# Side-chain changes in a nanobody designed against Perkinsus cofilin

The target was cofilin from Perkinsus: MACSGVVADGDCIVSYNNLKLKHDKRYIIYAFTPDNKRIVIESEGTKDKTYDDFKQALLASHEPRYAVVDFEFEHDESGAKQEKVLFIFWSPDTAPVKRKMLFASSKDAIRKPLDGVYQEIQCNDEGDLLFEEIKKKVQK

The starting nanobody, numbered sequentially rather than by an antibody scheme, was: QLQLVESGGGLVQAGGSLRLSCTASGSTDVMGWFRQGPGKEREFVAYIDLDDGSAYYADSVKGRFTISRDNAKNTLYLQMNSLKSEDTAVYYCAAGNEDIEKALVWGKGTRVTVSS

Modelled complex:
């Protein structure tokens, strides 16, 4: 029997807390180190980035990723501007199945330490990442 | 097209043991177990890479649960020992095959209830 653990680097949590509390970033994208043992920050977007910038950054690898995004929108009924911190589990249907399992099995290593996430959303294709599709899920 | 059928769930007293089974309808490259407890999100339990036999476990079950596979029967097992009330959940089998380009396939689940 082999037993191994995946851990998130401390910087993943520190950067998230700054995004949540200081509103200093649009997004953080997390990936594994090449040996598949640690989750690290792959990239970050400054606050001037748009949701589309986030989406394109997430799609670039064609592989699963975890991400947090500061999601800004206007509520359909009230018109109020809202800002929600979301955890996105990106698991594209076209990704290799062992990569999908690795990411699915390891999600808690990064998700659990992130206190105060408004909503977790799994996305499996580009349609799931459309701004309006995310907005629909967040508004309810 | 790939189908997974779990079995072996039931009611057991704390400290007891159960063995779950998951039979796949076809070949798989990776298989694993997840669970969803009352009022909780689905969480990882264990998985095995079917090419090299490497097994991976959630911290909460290490040392108590053992994942294994019978290749001839396309069946994944989860031996659960020293069960605690916190292990009460519906246990789901998950599997993937590289020739199938969809998300991981999930079974319907088998319920495990651990009473004190």
């Amino acid at each position: 029997m082999a037993c191994s653990g995946v851990v998130a680097d401390g910087d993943c949590i520190v950067s998230y807390n700054n995004l949540k509390l200081k509103h200093d970033k649009r997004y953080i994208i997390y990936a594994f180190t090449p040996d598949n043992k640690r989750i690290v920050i792959e990239s970050e977007g400054t606050k001037d980035k748009t949701y589309d910038d986030f989406k394109q950054a997430l799609l670039a690898s064609h592989e699963p990723r975890y991400a947090v995004v500061d999601f800004e929108f206007e509520h359909d009924e009230s018109g109020a501007k809202q800002e929600k911190v979301l955890f996105i589990f990106w698991s594209p249907d076209t990704a290799p199945v062992k990569r999908k399992m690795l990411f699915a099995s390891s999600k808690d290593a990064i998700r659990k330490p992130l206190d105060g996430v408004y909503q977790e959303i799994q996305c499996n294709d580009e349609g799931d990442l459309l701004f309006e599709e995310i907005k629909k899920k967040v508004q309810k | 097209q790939l189908q997974l059928v779990e079995s072996g769930g039931g009611l057991v007293q704390a400290g007891g043991s159960l063995r779950l089974s998951c039979t796949a309808s076809g070949s798989t490259d990776v298989m694993g177990w997840f669970r969803q407890g009352p009022g909780k999100e689905r969480e990882f339990v264990a998985y095995i890479d079917l090419d090299d036999g490497s097994a991976y476990y959630a911290d909460s079950v290490k040392g108590r649960f053992t994942i294994s596979r019978d290749n001839a029967k396309n069946t994944l097992y989860l031996q659960m020992n020293s069960l605690k009330s916190e292990d009460t959940a519906v246990y789901y089998c998950a599997a993937g095959n590289e020739d199938i380009e969809k998300a991981l396939v999930w079974g319907k689940g088998t319920r495990v209830t651990v009473s004190s």

All structures and effects on binding described here came from computation, and none was measured.

## Binder loops facing cofilin Val97 and Met101

The first candidate carried M31L, at the end of the binder's first hypervariable loop (CDR1), where Met31 only grazed cofilin Met101. The change was predicted to be harmful, and the starting design remained the incumbent. Leu31 kept no steady contact with the target. A branched leucine may have fitted the base of the loop less well than a flexible methionine.

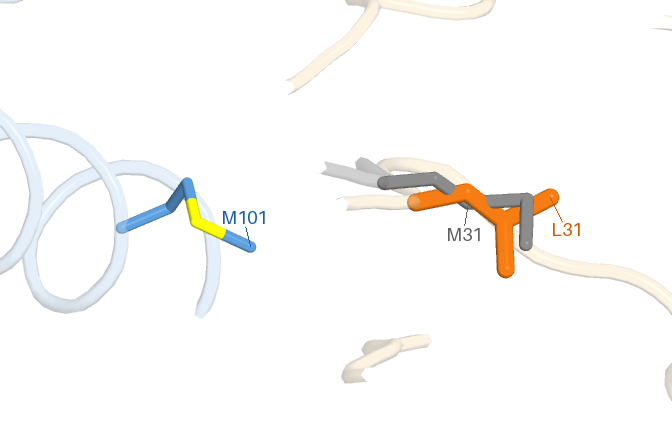
M31L is shown beside cofilin Met101, with the old side chain in gray, the new one in orange and the target in blue. Here and below, any dashes link polar atoms that lie close in one sampled model; only those that persist from model to model count as bonds in the text.

E98D shortened an acidic side chain in CDR3, where Glu98 lay against cofilin Pro96 and Val97 and hydrogen-bonded to the Val97 backbone. Predicted to be helpful, it was carried forward. Asp98 made the same contacts, so these alone did not explain the gain. Backbone amides at the start of a helix, where Val97 sat, are good partners for a carboxylate, and the shorter side chain may have reached this one with less loss of freedom.

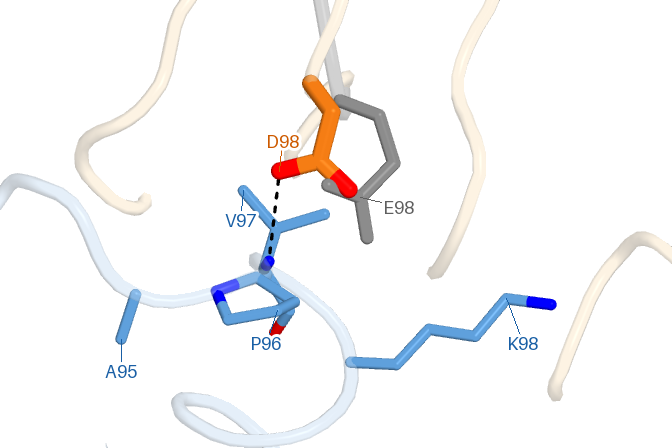
E98D is shown with cofilin Ala95, Pro96, Val97 and Lys98.

G96F placed an aromatic ring in CDR3 at Gly96, which had only brushed cofilin Val97. It was predicted to be very harmful and was discarded. Phe96 pressed against cofilin Val97, Lys100 and Met101, while binder Asp29 and Lys102 gained contacts with cofilin Val97 and Asp93, respectively. However, binder Asp98 lost its packing and hydrogen bond to Val97, and Lys102 lost its backbone hydrogen bond to Lys100. The ring probably wedged the loop away from these partners.

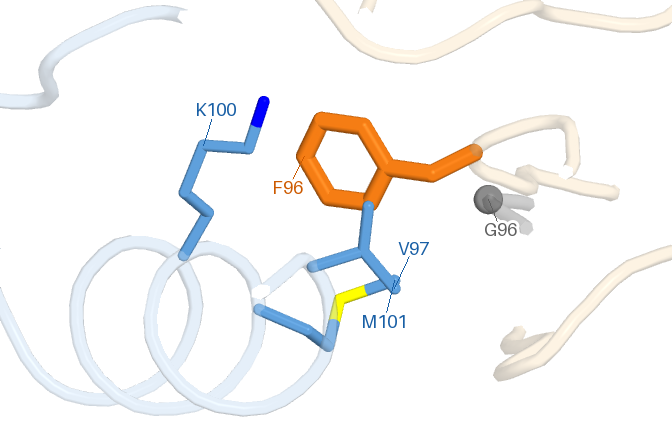
G96F is shown with cofilin Val97, Lys100 and Met101.

At the base of CDR3, A94W enlarged an alanine that scarcely reached cofilin Met101. The change was predicted to be harmless but no improvement, so the incumbent stood. Trp94 rested on cofilin Met101 and Ala104, binder Ala58 and Ser60 met cofilin Met1, and binder Leu104 exchanged Met101 for Val97. Binder Phe34 lost cofilin Ser105. There appeared to be room for a ring here, with gains and losses roughly cancelling.

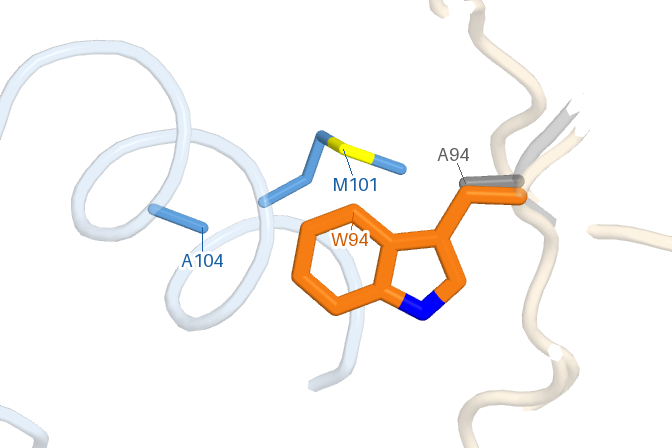
A94W is shown with cofilin Met101 and Ala104.

## CDR3 and the cofilin segment from Asp93 to Met101

The next candidate, K102H, replaced a CDR3 lysine whose backbone hydrogen-bonded to cofilin Lys100. This was predicted to be harmful, and lysine was retained. His102 lay instead against cofilin Ala95 and Pro96, and the binder shifted on the target. Binder Asp29 met cofilin Lys98, and binder Asp59 formed a salt bridge with cofilin Lys112 but approached the like-charged Asp108. Binder Phe34 and Leu104 lost cofilin Ser105 and Lys100, respectively. The ring may have drawn the loop into a less favorable position.

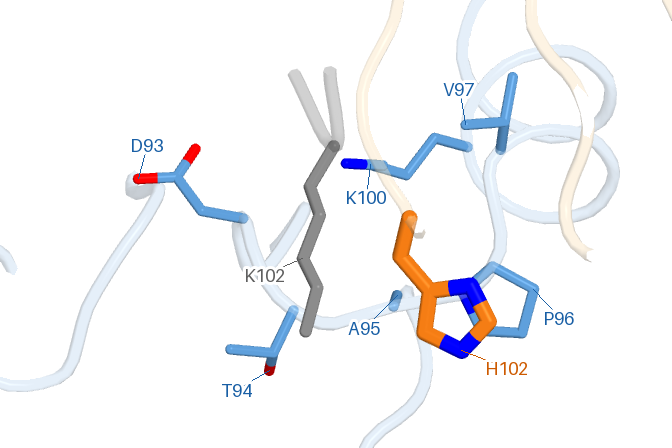
K102H is shown with cofilin Asp93 through Val97, together with Lys100.

N97S altered binder Asn97, which made only glancing contact with cofilin Val97. It was predicted to be helpful, and this candidate became the incumbent. Ser97 touched Val97 just as lightly, and the only new contact lay elsewhere, between binder Ser60 and cofilin Met1. The local contacts offered no explanation, although a smaller polar residue might have suited the shape of the loop.

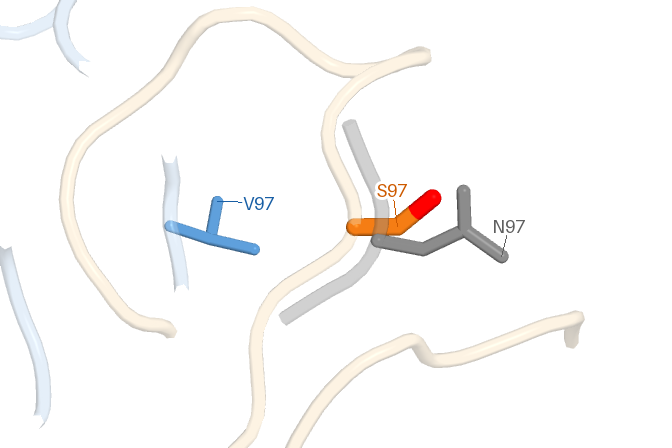
N97S is shown beside cofilin Val97.

T28V/S97D changed Thr28 in CDR1, which had no steady target contact, along with the new Ser97 at the edge of cofilin Val97. The pair was predicted to be harmful and was not kept. Val28 remained without a partner, and Asp97 still only skimmed Val97. Another negative charge beside binder Asp98 and Asp99 may have strained the loop, but the contacts showed no cause, and the two changes could not be separated.

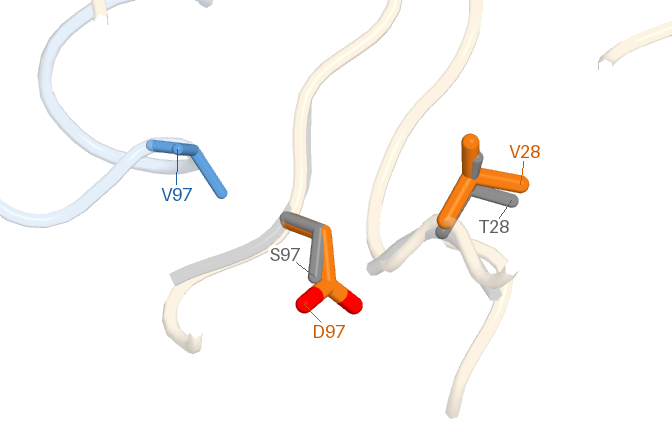
T28V/S97D is shown with cofilin Val97.

G96F/A103H combined phenylalanine at Gly96, still in marginal contact with cofilin Val97, with histidine at Ala103, which lightly touched cofilin Asp93 and Lys100. Together they were predicted to be very harmful, leaving the incumbent in place. Phe96 again covered cofilin Val97, Lys100 and Met101, whereas His103 merely grazed Asp93. The hydrogen bond from binder Asp98 to Val97 disappeared again, and binder Asp59 and Ser60 parted from cofilin Ser4 and Met1. The resemblance to G96F alone suggested that the phenylalanine was largely responsible.

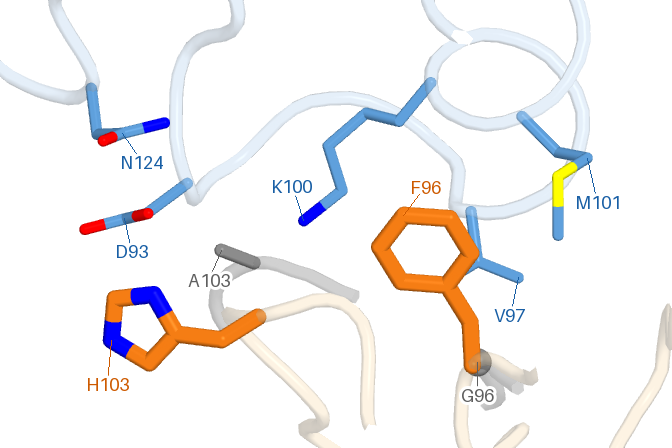
G96F/A103H is shown with cofilin Asp93, Val97, Lys100, Met101 and Asn124.

D98G removed the binder side chain that lay against cofilin Pro96 and Val97 and bonded to the Val97 backbone. Its removal was predicted to be very harmful, so aspartate stayed. Gly98 retained only a faint contact with Val97. The lost packing and hydrogen bond were the likely cause, perhaps compounded by the flexibility of glycine.

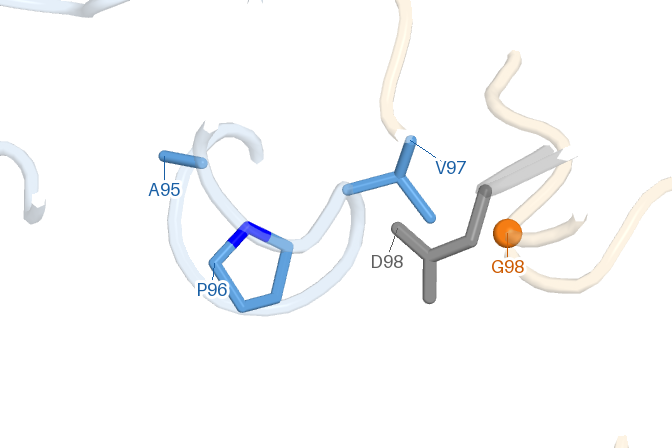
D98G is shown with cofilin Ala95, Pro96 and Val97.

K102R put another positive residue in place of binder Lys102, whose backbone was bonded to cofilin Lys100. It was predicted to be harmless, performing about as well as the incumbent, and was not adopted. Arg102 preserved that bond, lay against cofilin Thr94 and hydrogen-bonded to its backbone. A long, flexible, charged side chain seemed to suit the position better than histidine, although the added contacts brought no evident benefit.

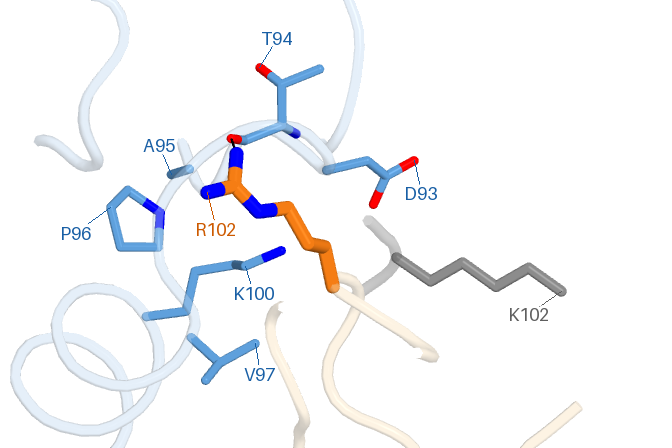
K102R is shown with cofilin Asp93 through Val97, together with Lys100.

A55T/A94Y replaced two binder alanines: Ala55 at the end of CDR2, which had no stable target contact, and Ala94, just within reach of cofilin Met101. The combination was predicted to be helpful, and both changes entered the incumbent. Thr55 still had no steady partner, while Tyr94 settled on Met101 and binder Leu104 gained cofilin Val97. Aromatic rings pair well with methionine, and tyrosine may have filled this space without the losses seen with tryptophan. Neither change was tested alone, however, so the gain belonged to the pair.

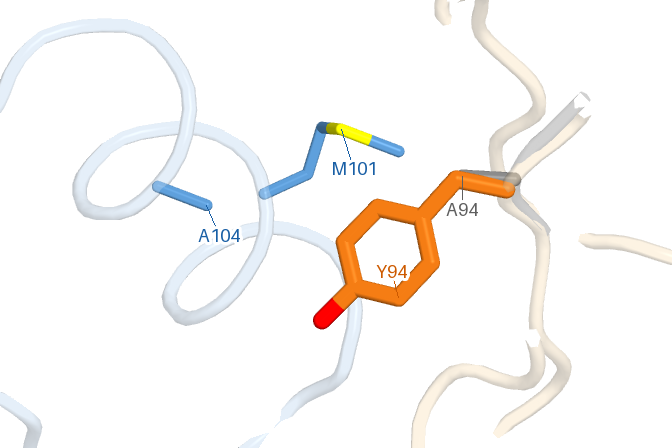
A94Y is shown with cofilin Met101 and Ala104.

## The helix start around cofilin Val97 and Lys98

In CDR1, D29I/V30K changed Asp29, which brushed cofilin Val97 and Lys98, and Val30, which sat against Val97 and Met101. The pair was predicted to be very harmful and was dropped. The binder could no longer be placed reliably on the target, so no new contacts could be assigned. Plausibly, lysine brought a charge onto a nonpolar patch while an acid was lost near cofilin Lys98, but either change could have dominated.

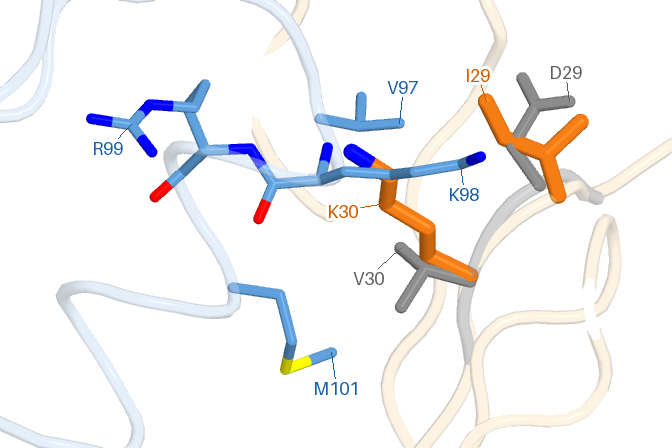
D29I/V30K is shown overlaid on the incumbent's pose, with cofilin Val97, Lys98, Arg99 and Met101.

D98F exchanged binder Asp98, which in this incumbent touched cofilin Pro96 and bonded to the Val97 backbone, for an aromatic residue. This too was predicted to be very harmful, and the incumbent was unchanged. No dependable binding arrangement emerged. Phenylalanine cannot supply the carboxylate's hydrogen bond, and together with D98G the result suggested that the position needed this polar group rather than mere bulk.

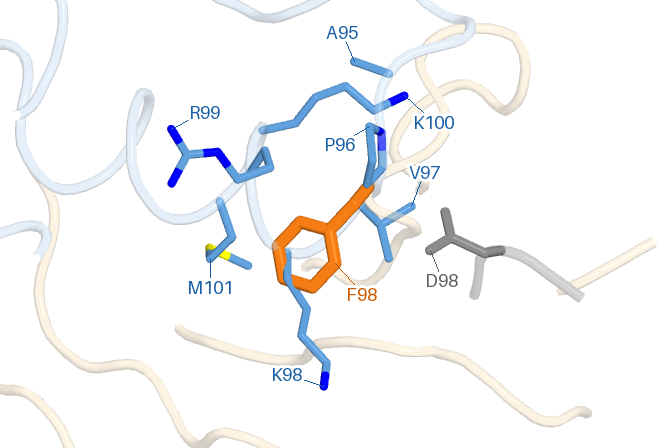
D98F is shown overlaid on the incumbent's pose, with cofilin Ala95 through Met101.

V30I/G96L enlarged two binder residues, Val30 on cofilin Val97 and Met101, and Gly96 at the fringe of Val97. Predicted to be very harmful, the changes were set aside. The position of the binder was again uncertain. Crowding by Leu96 would agree with the behavior of Phe96, although a contribution from Ile30 could not be excluded.

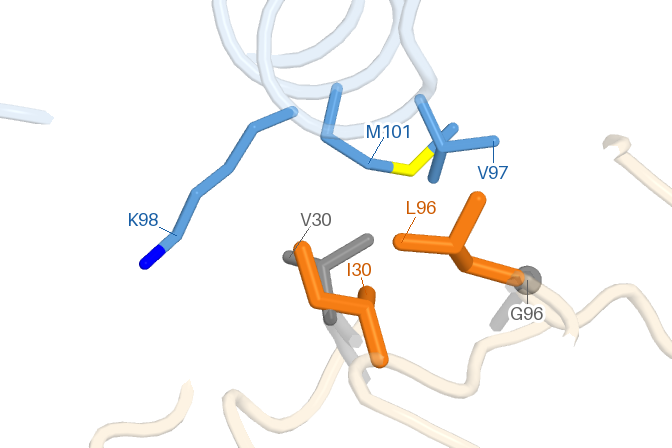
V30I/G96L is shown with cofilin Val97, Lys98 and Met101.

D51E/K102L lengthened Asp51 in CDR2, which lay against cofilin Lys98 in a salt bridge, and replaced binder Lys102, by then only lightly touching cofilin Val97 and Lys100. The combination was predicted to be very harmful and was rejected. Glu51 kept the packing and salt bridge, and the Leu102 backbone bonded to Lys100, while binder Phe34 lost cofilin Met101. These modest differences did not readily account for so large an effect, and neither change was isolated.

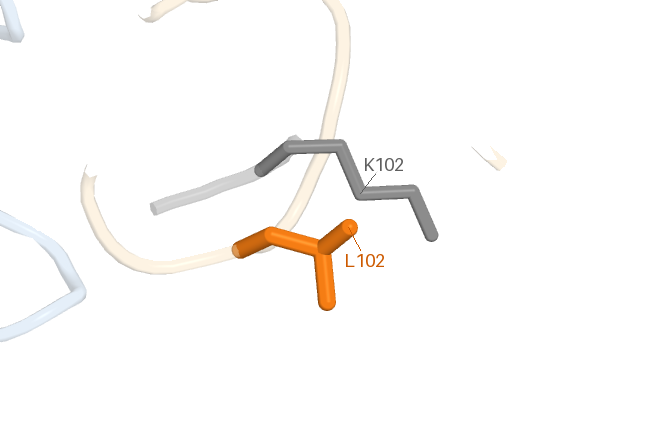
K102L is shown with no cofilin residue near enough to be drawn.

## The interface as a whole

The best design carried A55T/A94Y/N97S/E98D. It was predicted to be far better than the starting nanobody, and its interface was modelled with confidence.

Its sequence was: QLQLVESGGGLVQAGGSLRLSCTASGSTDVMGWFRQGPGKEREFVAYIDLDDGSTYYADSVKGRFTISRDNAKNTLYLQMNSLKSEDTAVYYCYAGSDDIEKALVWGKGTRVTVSS

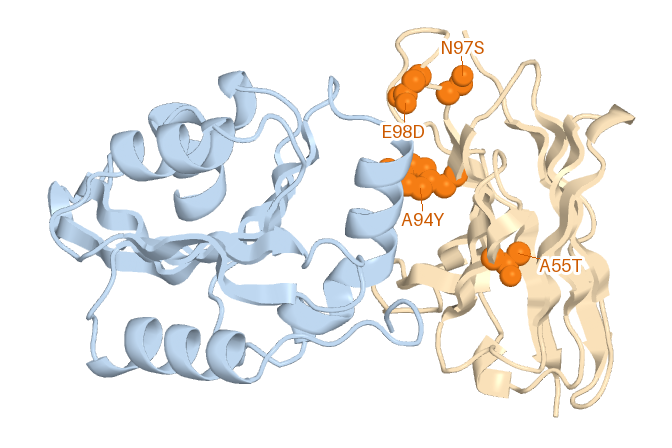
The final complex is shown with cofilin in pale blue, the binder in pale orange and the side chains that differ from the start as orange spheres.

The predictions favored a nonpolar and aromatic surface over the cofilin helix bearing Val97, Met101, Ala104 and Ser105, supplied by binder Val30, Phe34, Phe44, Tyr47, Tyr94 and Leu104. Acidic binder residues bordered this surface, with Asp49 and Asp51 pairing with cofilin Lys98 and Asp98 bonding to the Val97 backbone. Binder residues 56 to 60 held cofilin Met1, Cys3 and Ser4, although they, like several of the other contact residues, were never varied.

Within CDR3, the predictions favored a short carboxylate at position 98, serine at 97, glycine at 96 and lysine or arginine at 102. Position 94 accepted an aromatic ring, with tyrosine favored in the company of Thr55, and in CDR1 methionine was preferred to leucine at 31. The changes to avoid were bulk at 96, loss of the acid at 98 and histidine at 102, along with the unseparated pairs T28V/S97D, D29I/V30K and D51E/K102L. Added packing was not favored when it came at the cost of the hydrogen bond to the start of the cofilin helix.